# Reshaping a minibinder for a PD-(D/E)XK nuclease family protein

We began with a three-helix, 64-residue minibinder, its first helix lying against a PD-(D/E)XK nuclease family protein.

The starting design: SDEDDEELRALILIIFQLNMLINEGPSEEDFEELMEKIEEWKKQGLSVEEIAEKAMDEMERLVR

The target: AFHTWLEERFGAPRLLDVDELPGAADDDAAPDGELVELQERFLASEWADRVPVEVEVPFATVLAGVVVRGRMDAVFTAPGGRYDVVDWKTGRPPDGPAAEAAAVQLAAYRLAWAELAGVPVDRVRAAFHYVRSGVTVRPADLLDAEGLAALITGIPERLR

Along that helix, binder L13, I14, Q17 and L18 met a largely nonpolar target surface including P97, A101, V104 and L151. The third helix brought E53, D57 and E60 up to target R158. Every structure and binding outcome here was computed rather than measured.

Each step made substitutions in the incumbent, the best design up to then.

## N23Y

Binder N23, in a loop, only grazed target L159. After N23Y, predicted binding improved greatly. The tyrosine hydrogen-bonded to the backbone of L159, probably helped by its longer reach. This became the incumbent.

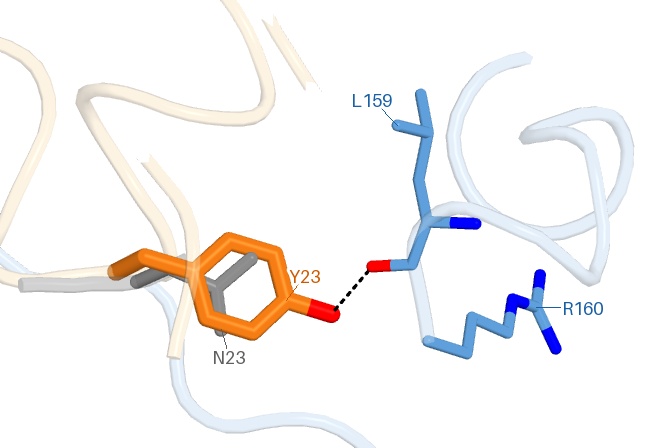
N23Y beside target L159 and R160, with the old side chain gray, the new one orange and target residues blue. Only one of the repeated predictions is pictured each time, with dashes for its possible hydrogen bonds; the text follows the consensus of the predictions, so the two can differ.

## I15T/M56Y

I15, on helix 1, touched target P156, while M56, on helix 3, lay against P156, R158 and L159. For this pair, the prediction was better binding. T15 made only glancing contacts, and Y56 kept methionine's partners. A broad ring may suit that stretch, though neither substitution was tested alone. Both were carried forward.

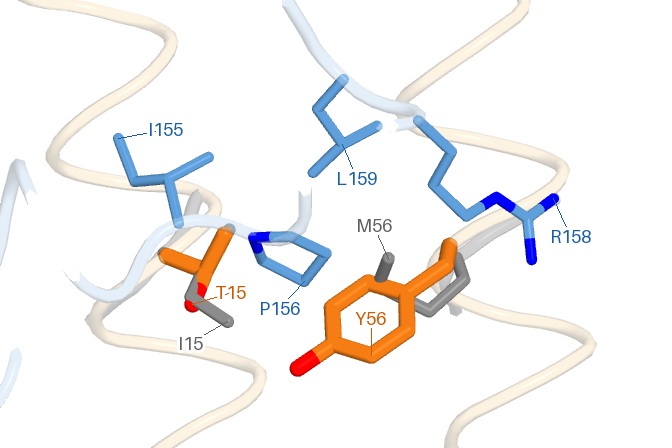
M56Y and I15T with target I155, P156, R158 and L159.

## L13V/L18Y/E28Y

L13 rested on target P97 and A98, and L18 sat among V104, L151, I152 and I155. E28, on helix 2, formed a salt bridge with target K89. With these substitutions, the complex was expected to be far less stable, and the incumbent stayed. No reliable placement emerged, so crowding by Y18 and loss of E28's charge were only possible explanations.

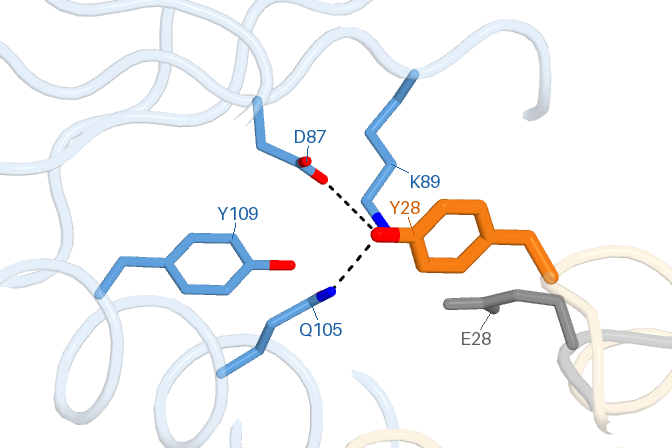
E28Y with target D87, K89, Q105 and Y109.

## M59L

M59, on helix 3, leaned against target L159. Modelled binding deteriorated after M59L, so methionine remained. Leucine met the same residue, and the contacts did not explain the difference.

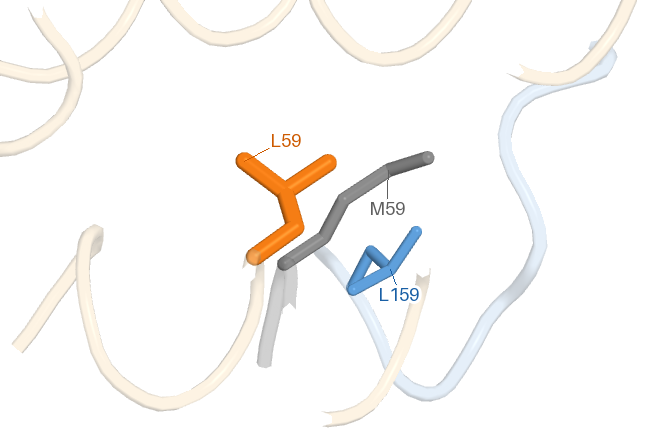
M59L beside target L159.

## I14V/L18F/E53L

I14 touched target A101, V104 and L151, next to L18's nonpolar patch, and E53 paired with target R158. The predicted consequence of this step was much weaker binding, and it was dropped. The binder could not be placed with confidence. Shrinking one side chain while enlarging its neighbor may have spoiled the fit, and L53 could not form a salt bridge.

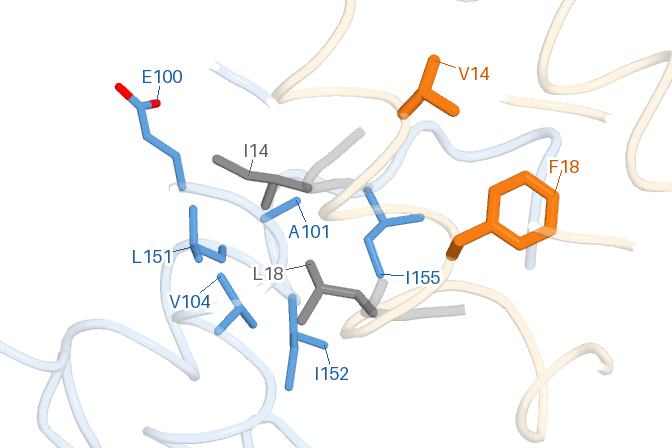
L18F and I14V laid onto the earlier pose, with target A101, V104, L151, I152 and I155.

## L13W/I14M/L18Y

Together, binder L13, I14 and L18 spanned the target surface from P97 across V104 to I155. Once all three were replaced, the modelled complex was far less stable, leaving the incumbent in place. Its arrangement was uncertain, but the large rings plausibly needed more room than this surface offered.

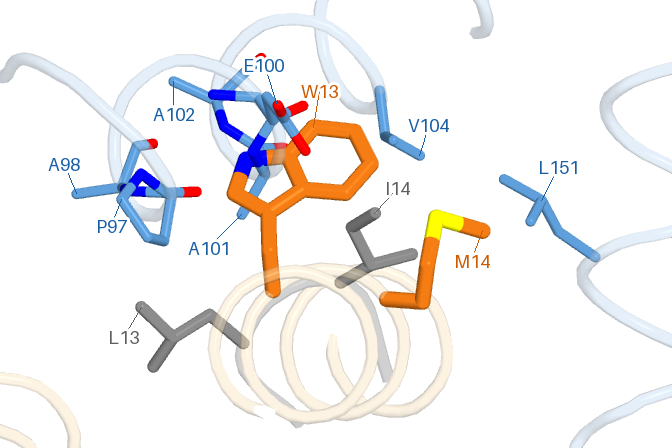
L13W and I14M laid onto the earlier pose, with target P97, A98, A101, V104 and L151.

## L13V/I14V

Here valines replaced L13, against target P97 and A98, and I14, against A101, V104 and L151. Predicted binding fell sharply, and neither was kept. There was no dependable structure to inspect. Each valine is a carbon smaller and favors helices less, so looser packing or a less stable helix could have contributed.

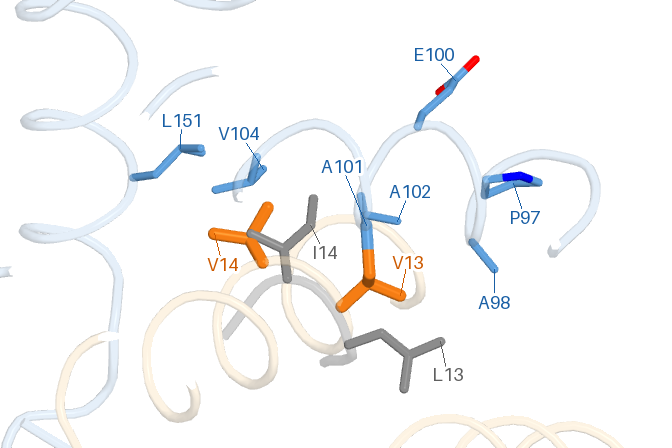
I14V and L13V with target P97, A98, A101, V104 and L151.

## E60L

E60, on helix 3, formed a salt bridge with target R158. For E60L, the computed result was far worse binding, so glutamate stayed. No clear binding position emerged. Because this substitution came alone, it suggested that the charge pair mattered even with binder E53 and D57 still present.

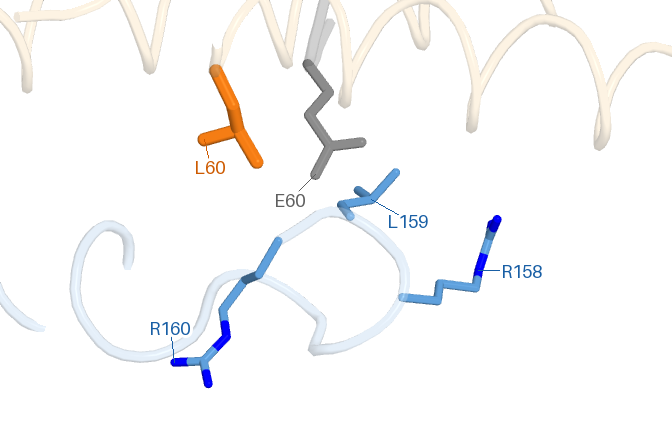
E60L with target R158, L159 and R160.

## Y56D

Y56 lay along target P156, R158 and L159. With aspartate there, the complex was predicted to be less stable, and we kept tyrosine. D56 merely brushed L159. Binder E53 and D57 lost their salt bridges to R158, and Q17 lost target Q105, although F31 gained target A101. This position probably needed a sizeable packing surface more than another acid among acids.

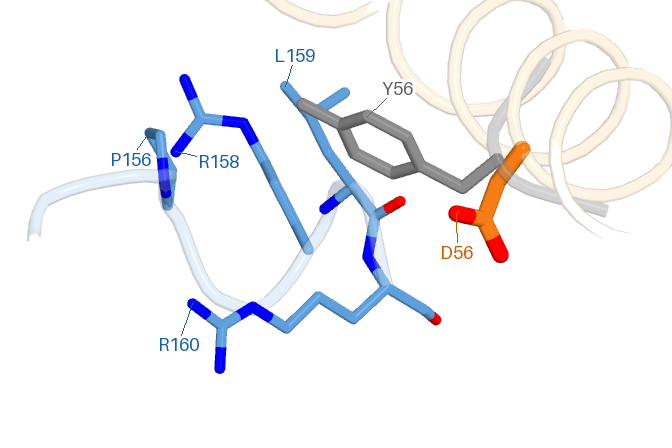
Y56D with target P156, R158, L159 and R160.

## T15V/Q17M

T15 skimmed target I155, P156 and L159, while Q17 nestled against A101, V104 and Q105. Modelled binding deteriorated greatly after this step, which was discarded. V15 had no lasting contact, and M17 met target V104, L148 and I152. Binder L18 lost V104, while F31 gained A101. Methionine may have sought more nonpolar surroundings and disturbed its neighbor, but its effect was not isolated.

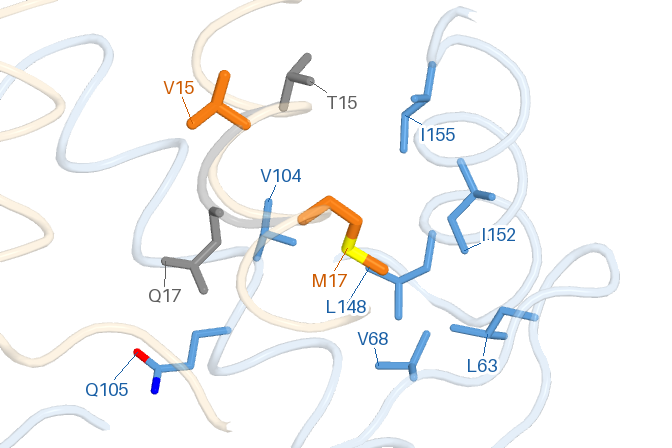
Q17M and T15V with target V104, Q105, L148, I152 and I155.

## L21A

L21, late in helix 1, touched target V68 and A108 and made a backbone-to-backbone hydrogen bond with R69. The prediction for L21A was much poorer binding, so leucine remained. The variant had no trustworthy placement. Alanine retains the backbone groups for that bond, which pointed to lost side-chain packing as the likely cause.

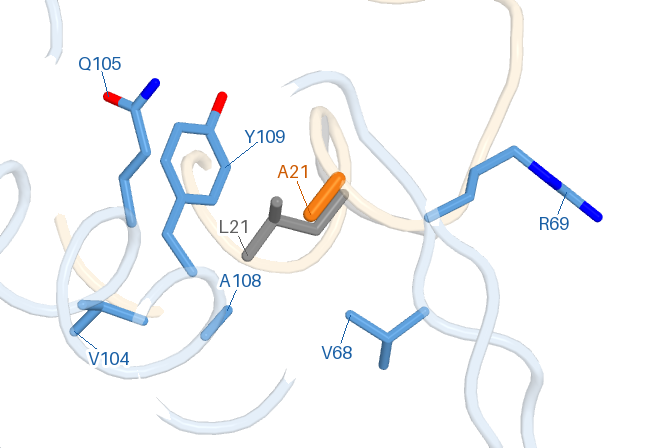
L21A laid onto the earlier pose, with target V68, R69 and A108.

## L13I/E28M/V63A

L13 covered target P97 and A98, E28 paired with K89, and V63, on helix 3, lightly touched L159. Given these substitutions, the complex was expected to be much less stable, and the incumbent stood. The geometry was unresolved. Altered branching at position 13 or lost charge at 28 might have hurt, but the three effects could not be separated.

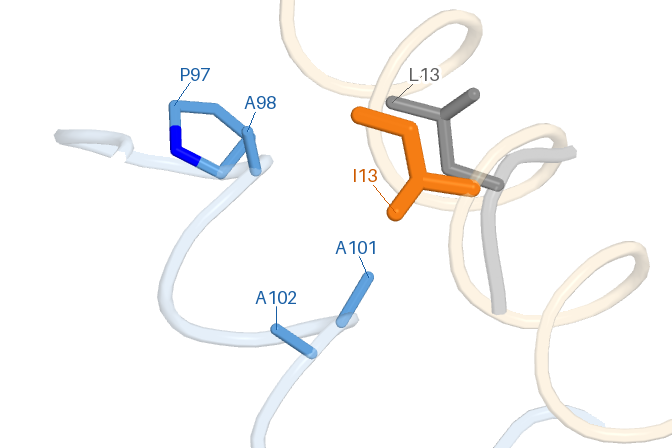
L13I with target P97, A98, A101 and A102.

## D2E/L11K/E32D

D2 and L11, on helix 1, and E32, on helix 2, had no consistent contact with the target. Predicted binding improved after this step, giving a new incumbent. Of the three, only K11 reached the target, grazing G154, while binder I22 lost a backbone hydrogen bond to target R69. These contacts did not account for the gain.

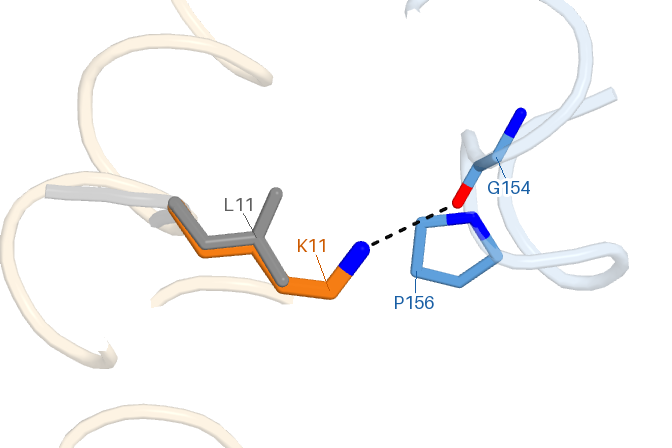
L11K with target G154 and P156.

## D30E/I38A

Neither D30 nor I38, both on helix 2, steadily touched the target. The computed consequence of replacing them was far worse binding, and the pair was dropped. The new residues also stayed clear, while binder Y23 gained contact with target R160. The interface offered no explanation; perhaps alanine weakened the binder's own core.

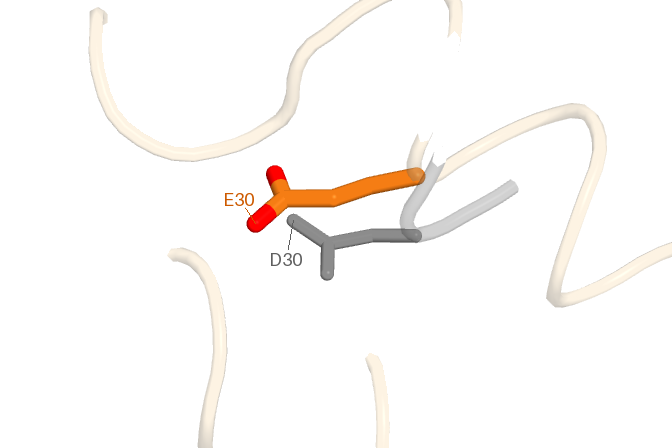
D30E, with no target residue close enough to be drawn.

## V63W

V63 sat at the fringe of the interface, just reaching target L159. With tryptophan there, the modelled complex was less stable, so valine stayed. The large ring still only brushed L159, and binder E28 came near target D87. Repulsion between those acids may have contributed.

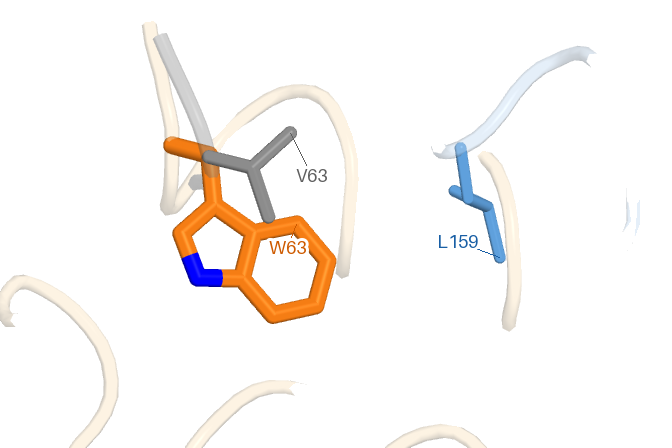
V63W beside target L159.

## Q17N/I22L

On helix 1, Q17 contacted target A101, V104 and Q105, and I22 rested against V66. Predicted binding deteriorated severely after these substitutions, and neither was adopted. No convincing arrangement emerged. Both preserved chemical character, so reach or shape probably mattered at one or both positions.

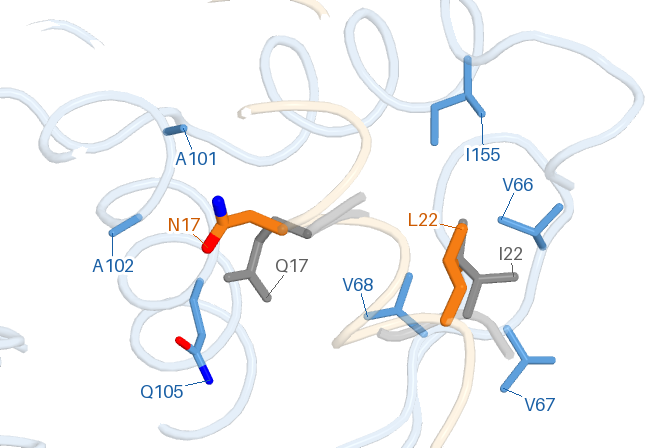
I22L and Q17N with target V66, V68, A101 and Q105.

## The design with D2E/L11K/I15T/N23Y/E32D/M56Y

The last incumbent was the best overall, with a confidently modelled interface and far better predicted binding than the start.

Its sequence: SEEDDEELRAKILITFQLNMLIYEGPSEEDFDELMEKIEEWKKQGLSVEEIAEKAYDEMERLVR

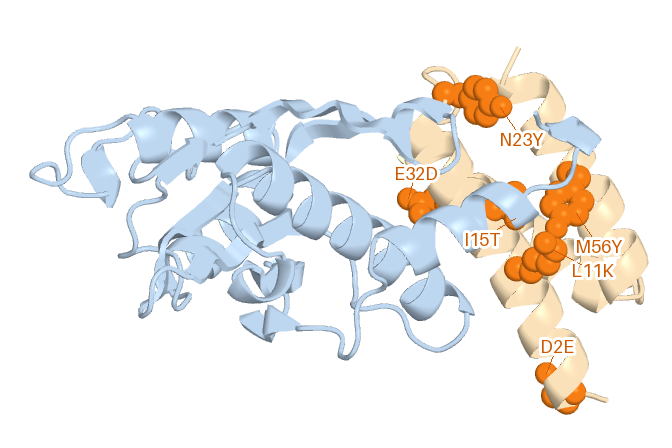
The whole final complex, target pale blue and binder pale orange, with side chains that differ from the start as orange spheres.

So what did this target want? Along binder helix 1, the predictions favored aliphatic side chains of the original size and shape: L13 against target P97 and A98, I14 and L18 around V104 and L151, L21 against V68, and I22 against V66. Among them sat polar Q17, reaching target Q105. Every step altering this set fared far worse, though only L21 was tested alone.

Around target P156 to L159, the predictions favored a hydrogen-bonding tyrosine at binder position 23, a large side chain such as tyrosine at 56, and methionine over leucine at 59. They also favored acids facing target R158, most clearly E60, and less certainly E28 facing target K89.

The things to avoid were trimming L21, neutralizing E60, an aspartate at 56 and a tryptophan at 63. Combined substitutions also counselled caution with aromatic rings at 18, and with assuming that residues away from the interface were free to change.